Changing a nanobody against an immunity protein 35 domain

The target is an immunity protein 35 domain-containing protein from Pseudomonadota.

Target sequence: MITFNEALDLAKNYIAKMDCSFEITYVERFSEGWYFCYQSRQYLDTGNTSYLLAGNAPIIIDKDNGAIIDTGTAYPIGKYLDEYINEKRMKCKN

Starting nanobody sequence: QVQLQESGGGLVQAGGSLRLSCTTSGFTDTQLFLSWFRQAPGEEREFVGEIILFDDEPRYADSVKGRFTISRDNAKNTFYLQMNSLKTEDTAVYYCARSRFRGALYGGYGGVPWGQGTQVTVSS

Modelled complex:
Amino acid sequence: MITFNEALDLAKNYIAKMDCSFEITYVERFSEGWYFCYQSRQYLDTGNTSYLLAGNAPIIIDKDNGAIIDTGTAYPIGKYLDEYINEKRMKCKN
Amino acid sequence: QVQLQESGGGLVQAGGSLRLSCTTSGFTDTQLFLSWFRQAPGEEREFVGEIILFDDEPRYADSVKGRFTISRDNAKNTFYLQMNSLKTEDTAVYYCARSRFRGALYGGYGGVPWGQGTQVTVSS
């Protein structure tokens, strides 16, 4: 089990490797951990949609081991969360 | 239950300073964005500034940059807005908010309840 502060650090470090200007904008707890949304600092500072990131899929941080899982932008976040939960359950059964 | 209480407002002359407090309780650690907003009579509520609970750098609206500073005391769940070089146009009711969303993106009203606020009046 990891703490939220540890998960936050993992998420911040992960998005910073993609681009040093990326900042977390939203976080939510779910049964297996947390997910984090992010955006560019330039958009946050200006509100100018020309800086708005596209393809910036939320990331999942697993509460048990700190695993980092990329999601997608093709579906609502709930679908990716449900898929992750199901995959984790199937591994435990076998 | 989550609770927010703003305090420290009052009457001050232009050029003066005032320090507002926001005491929070009942929030979870994922509600890490702390924001200040203000609303003058007849105007829409506007973003003033925000920090993250484990924040490296605060963000401010252009109208208050260099004059206002946000700080916090994590041990007591209290956040502050230090307002210096006050102008008559800073007269407003000031509100704090704590959320899972950045206030800069959403204006702090996507389902977040507002408290009573604290009145700041700047006289010339």

All structures and binding effects here are computed rather than measured, so they may be mistaken.

What does L105S do to the nanobody? L105 sits in the binder's CDR3 loop and rests against the target's T25, Y43 and L44. Predicted affinity decreases sharply, and the starting design remains the current lead. The variant has no reliable modelled position on the target, but a small, polar serine probably cannot cover the largely greasy patch that leucine does.

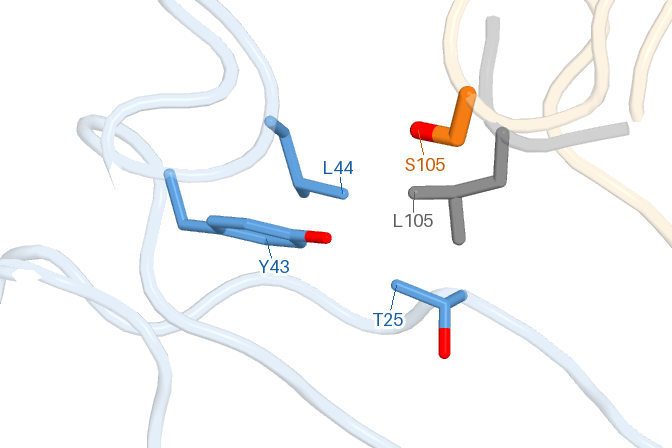
L105S beside target T25, Y43 and L44, with the old side chain in gray, the new one in orange and target residues in blue. Throughout, dashed lines are the polar contacts of just the one model drawn; a bond that most other predictions lack is treated as absent in the text.

How does F33Y fare? This CDR1 phenylalanine lies against the target's I24 and T25. The change is predicted to be very damaging, and no clear binding arrangement emerges. Tyrosine adds only a hydroxyl, which suggests that the site lacks either room or a hydrogen-bond partner for it.

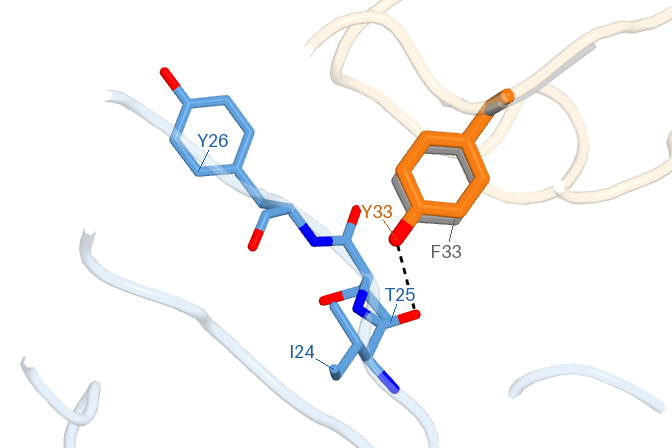
F33Y with target I24, T25 and Y26.

What if L105S comes together with I52V? I52, in CDR2, has no consistent target contact, while L105 touches the target's T25, Y43 and L44. The pair is inferior by the score and is dropped. The loss is smaller than with L105S alone, but the complex is too uncertain to show why valine might soften it.

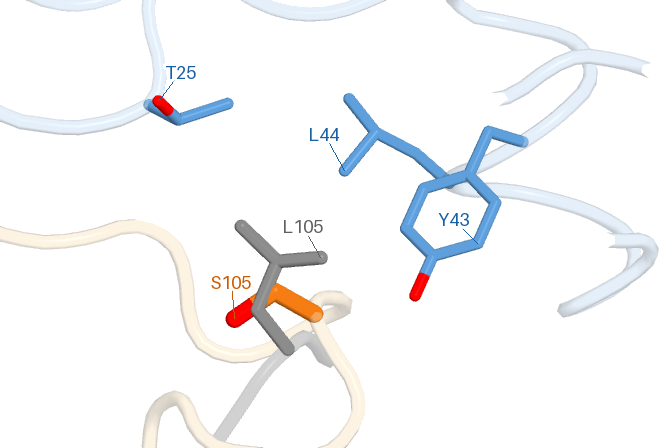
L105S, from the pair with I52V, near target T25, Y43 and L44.

What happens with F101Q and G108S, both in CDR3? F101 leans on the target's Y26, and G108 makes no steady contact. Predicted binding is improved, and this design becomes the current lead. Q101 still lies against target Y26, while S108 stays out of regular contact. Glutamine may suit a partly exposed site, since it can rest on a ring while offering its amide to water. Still, the contacts do not explain the gain, and either change could be responsible.

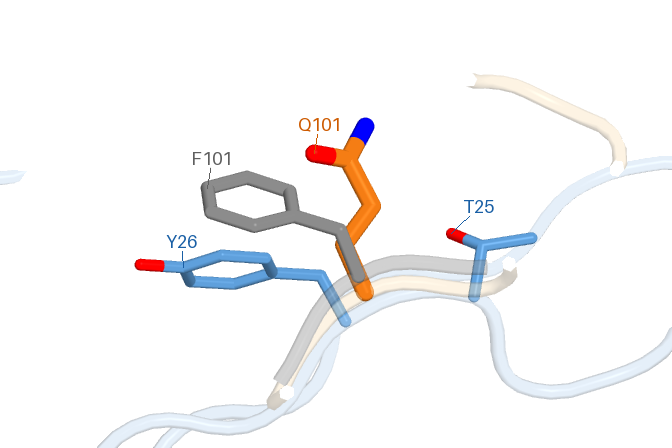
F101Q next to target T25 and Y26.

How does the current lead respond to T30I with D55N? T30, in CDR1, touches the target's F4 and V27, and D55, in CDR2, forms a salt bridge with the target's K12. Together the changes are predicted to destabilize the complex greatly, leaving its geometry unresolved. Neutral asparagine cannot keep the salt bridge, and isoleucine trades threonine's hydroxyl for extra bulk. Either could account for the loss.

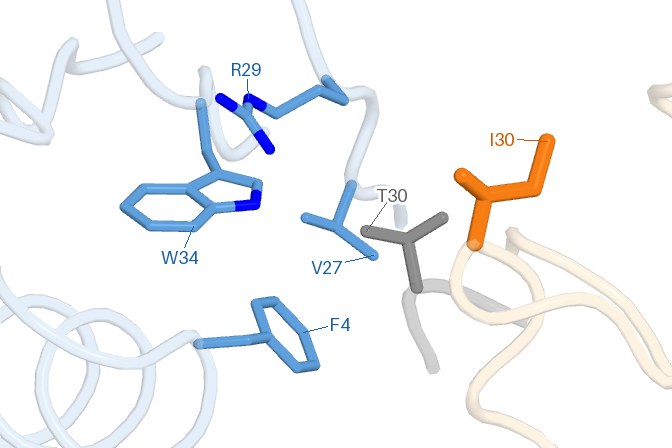
T30I, overlaid on the earlier design's pose, with target F4, V27, R29 and W34.

What about the neighbouring CDR1 changes D29G and T30L? Both original residues contact the target's F4, and T30 also reaches its V27. This variant is far inferior by the score and cannot be placed with confidence. Glycine removes a side chain and may loosen the loop, while leucine may be too large for the space threonine occupies.

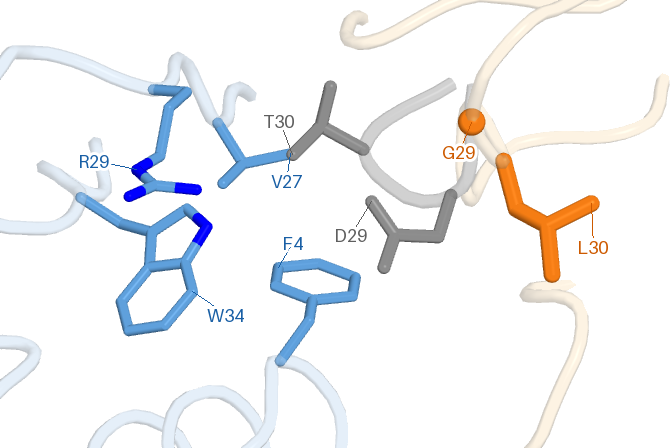
D29G and T30L, superimposed on the earlier pose, near target F4, V27, R29 and W34.

Where do D29K and R59A take the design? D29 rests on the target's F4. R59, in CDR2, makes salt bridges to the target's E23 and D45 and lies along its L44. Predicted binding is strongly reduced, with no dependable structure to inspect. Alanine has neither the reach nor the charge to pair with those acids, a likely cost, although the charge reversal at binder position 29 may also contribute.

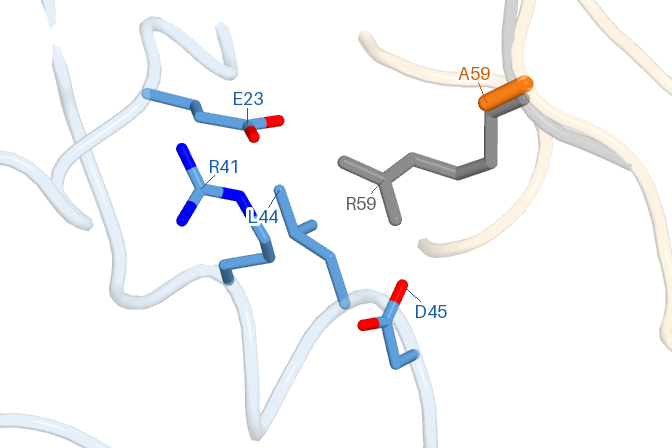
R59A, placed on the earlier pose, with target E23, R41, L44 and D45.

What is the effect of R100Y? This CDR3 arginine stretches across the target's Y26, V27 and E28, with a hydrogen bond to Y26, a backbone-to-backbone hydrogen bond with V27 and a salt bridge to E28. The change is predicted to be highly damaging, and the new contacts are uncertain. A rigid, neutral ring probably cannot follow the target strand as the flexible arginine does, and it offers no positive charge to the nearby acid.

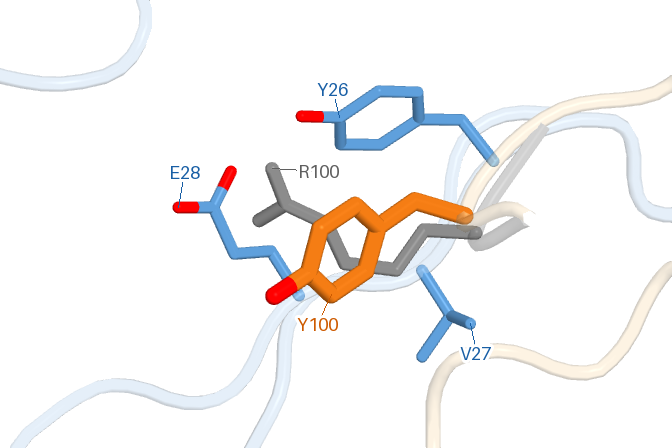
R100Y alongside target Y26, V27 and E28.

How do T30V and L32K work out in CDR1? T30 contacts the target's F4 and V27, and L32 sits among its F4, L8 and V27. Predicted affinity decreases steeply, and the binder finds no well-defined position. Putting a charged lysine into this hydrophobic cluster is a plausible cause. Valine is close to threonine in shape, but the missing hydroxyl could matter too.

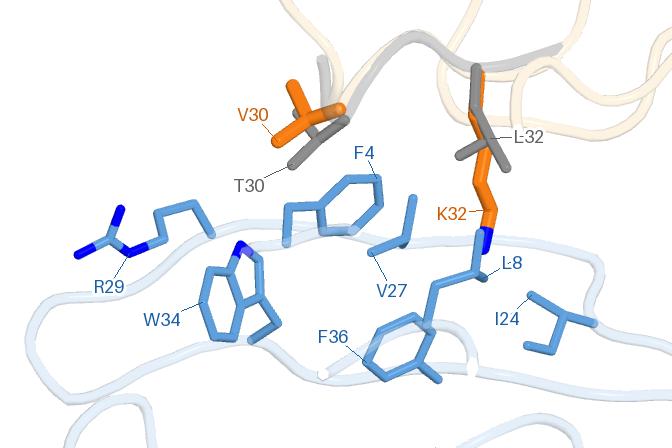
L32K and T30V, overlaid on the earlier pose, with target residues including F4, L8, V27 and W34.

What comes of E57S? E57 belongs to CDR2 and has no lasting contact with the target. Predicted binding is essentially unchanged, and the current lead keeps its glutamate. Serine makes no regular contact either, so the change is probably tolerated because this side chain has little part in the interface.

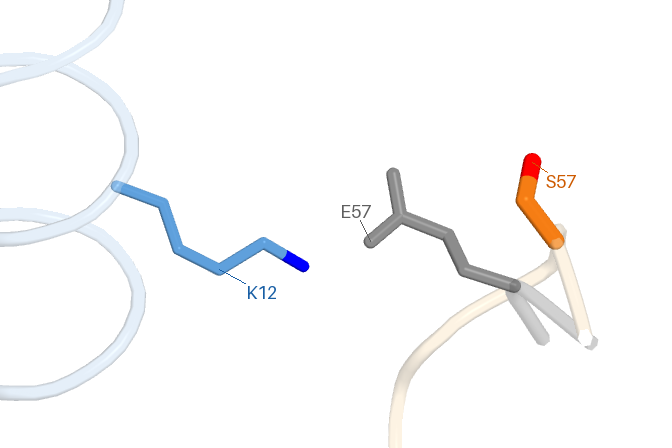
E57S shown with target K12.

What if R59E is combined with Q101I? R59 pairs with the target's E23 and D45 and touches its L44, while Q101 rests on its Y26. The step is predicted to destabilize the complex severely. I101 keeps the contact with target Y26, but E59 now puts a negative charge beside both target acids. Elsewhere, binder L32 and F54 lose touch with target L8, and binder L105 with target Y43. Repulsion probably shifts the whole nanobody, though a contribution from isoleucine cannot be excluded.

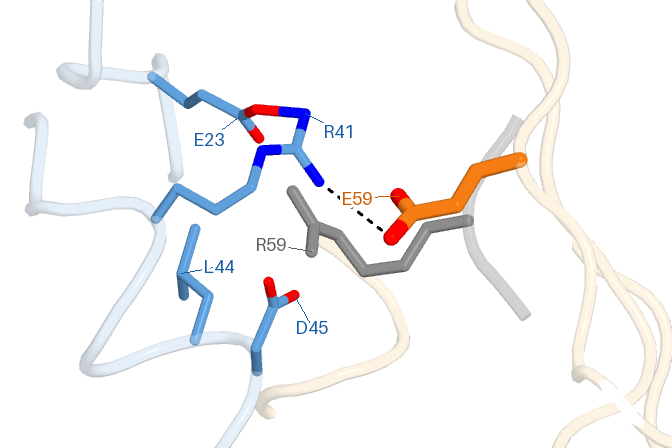
R59E among target E23, R41, L44 and D45.

How does Q101N compare with the current lead? The CDR3 glutamine lies against the target's Y26, and asparagine offers the same amide on a chain one carbon shorter. Predicted binding is reduced, so glutamine stays. N101 still touches the same tyrosine, and the contacts alone do not explain the difference. The longer side chain may simply meet the ring at a better angle.

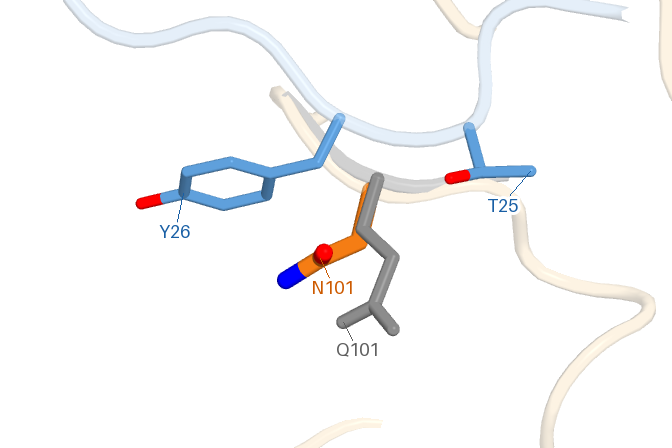
Q101N beside target T25 and Y26.

What does D29F do by itself? The CDR1 aspartate sits against the aromatic ring of the target's F4. The result is a large decrease in predicted affinity, with no trustworthy model of the complex. Two phenylalanines can pack well together, but only if space and orientation allow. Here the small, acidic residue may help to shape the loop, or the ring may not fit.

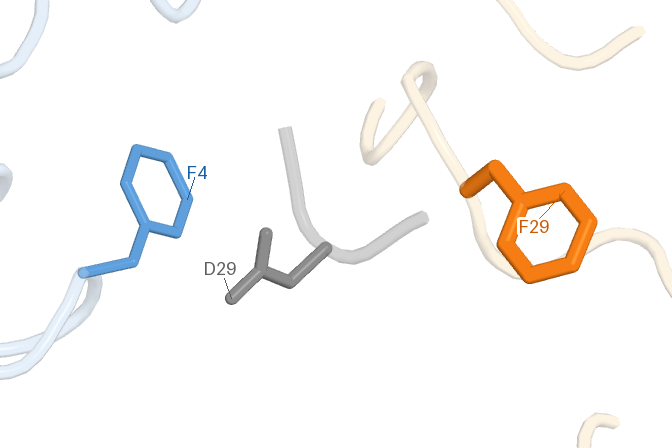
D29F, superimposed on the earlier pose, with target F4.

And D29L together with F54H? D29 contacts the target's F4, while F54, in CDR2, covers F4, N5 and L8 on a target helix. The combination is predicted to be very damaging, and its placement is unclear. Histidine is smaller and more polar than phenylalanine and may cover the helix poorly. Losing D29 is also suspect, since every variant lacking it has fared much worse.

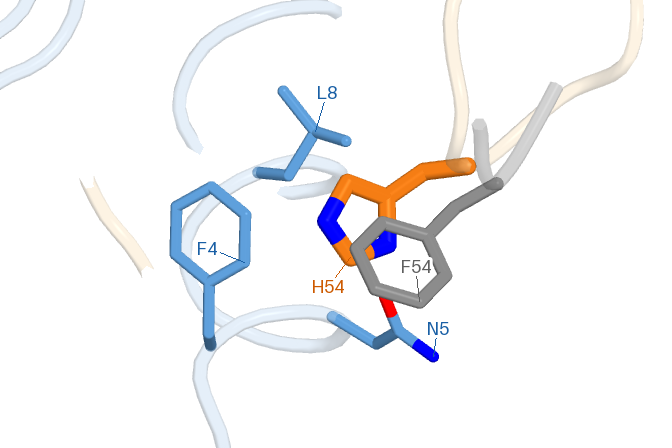
F54H, placed on the earlier pose, near target F4, N5 and L8.

What follows from L32I? This CDR1 leucine touches the target's F4, L8 and V27, and isoleucine is the same size but branches nearer the backbone. The change is predicted to be advantageous and joins the current lead. I32 keeps target F4 and L8 but no longer touches V27, so the gain does not come from reaching more residues. Its shape may fit the helix better or steady the loop, while keeping the site hydrophobic.

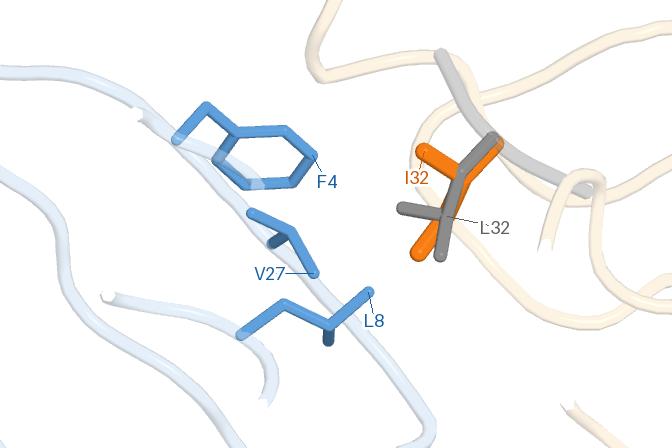
L32I with target F4, L8 and V27.

How do A104V and Y109L fare in CDR3? A104 only grazes the target's L44, and Y109 has no consistent contact. Predicted affinity increases, and both changes are carried forward. V104 now sits properly against target L44, L109 makes no steady contact, and binder L105 gives up target Y43. Valine's extra methyl groups plausibly improve the hydrophobic fit, but this step cannot separate that from an indirect effect of L109.

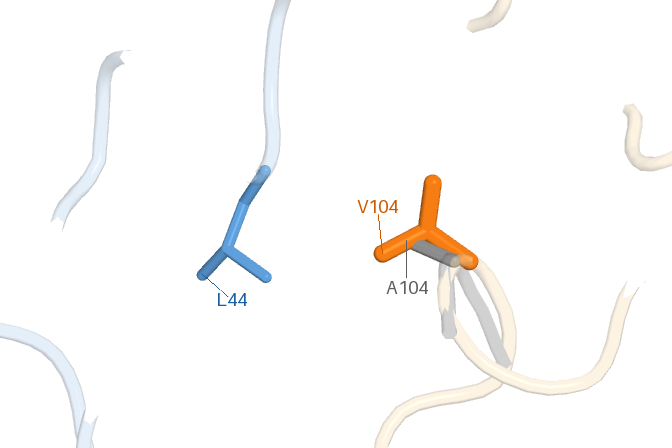
A104V next to target L44.

What happens when Q101F and L109Y restore two starting residues? In the current lead, Q101 touches the target's Y26 and L109 has no regular partner on the target. The variant is far inferior by the score. Both F101 and Y109 now press against target Y26, so an added contact is no guarantee of a better design. The rings may compete for space or distort CDR3. This agrees with the earlier gains from steps that removed them, without showing which matters more.

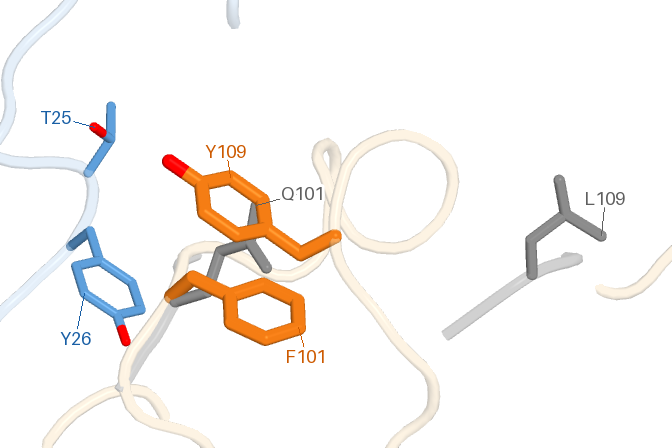
Q101F and L109Y near target T25 and Y26.

What does pairing R100K with L105S do? R100 now lies over the target's Y26, V27 and E28 and hydrogen-bonds to V27 through the backbone, while L105 contacts the target's T25 and L44. Predicted binding is greatly reduced. K100 preserves arginine's contacts and forms a salt bridge with target E28, which the current lead lacks. S105, however, loses target T25 and only brushes L44. Because L105S was very damaging alone, lost leucine packing is the likelier cause, although lysine is not shown to be harmless.

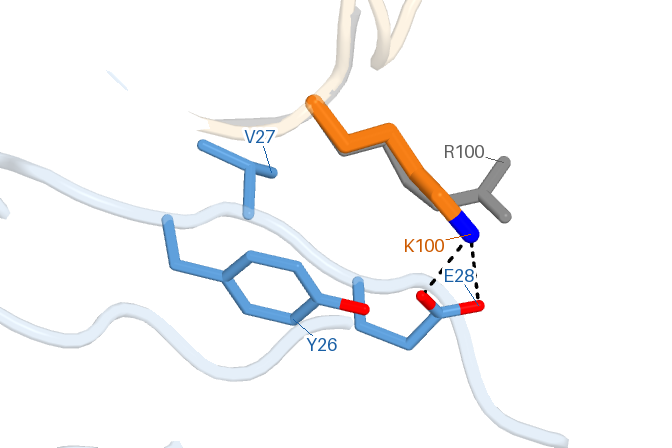
R100K along target Y26, V27 and E28.

How does R102F affect the complex? This CDR3 arginine contacts the target's E23, T25 and L44. It also forms a salt bridge with target E23, hydrogen-bonds to the backbone of target I24 and pairs backbone to backbone with target T25. The change is predicted to be severely damaging, and no convincing arrangement is found. Phenylalanine's side chain can supply neither the charge nor the hydrogen bonding, and their loss probably unseats the loop from the strand.

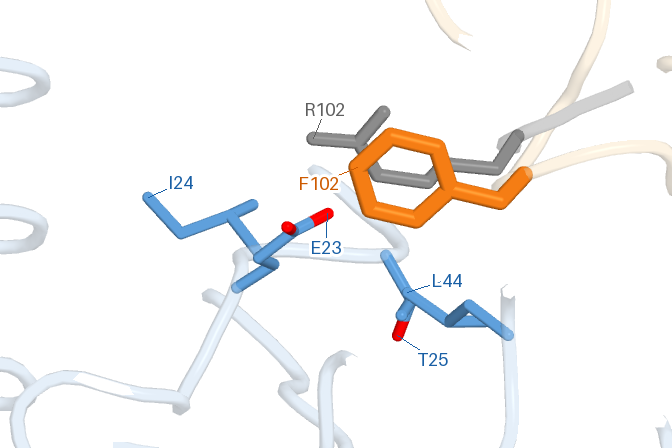
R102F, overlaid on the earlier pose, with target E23, I24, T25 and L44.

The best design overall carries L32I, F101Q, A104V, G108S and Y109L. It is far superior to the starting nanobody by the score, and its interface is predicted with moderate confidence.

Final sequence: QVQLQESGGGLVQAGGSLRLSCTTSGFTDTQIFLSWFRQAPGEEREFVGEIILFDDEPRYADSVKGRFTISRDNAKNTFYLQMNSLKTEDTAVYYCARSRQRGVLYGSLGGVPWGQGTQVTVSS

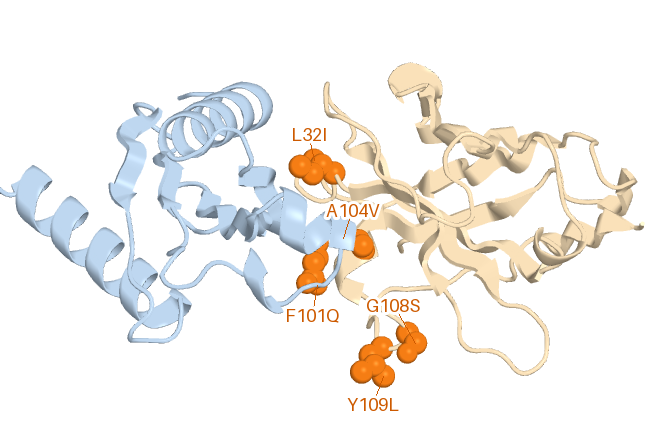
The final complex, with the target in pale blue, the binder in pale orange and side chains that differ from the start as orange spheres.

Against this target, the predictions favor a binder that combines positive charge with closely fitted hydrophobic side chains. Arginines at binder positions 59 and 102 meet the acidic patch of target E23 and D45, while binder R100 and R102 hold CDR3 along the target strand through backbone hydrogen bonds. Around the target's L44, the preferred design has aliphatic residues, V104 and L105. On the target helix bearing F4, N5 and L8, it uses I32 and F54 with the small D29 and T30 alongside, and its F33 covers target I24 and T25. Beside target Y26, glutamine at binder position 101 is favored over asparagine.

The predictions argue against aromatic replacements for binder D29, R100 or R102, an added hydroxyl on F33, serine at 105, and restoring F101 and Y109 together. Removing or reversing the charge at binder position 59, placing lysine at 32 or histidine at 54, and replacing T30 also look unfavorable, though that evidence comes only from paired changes.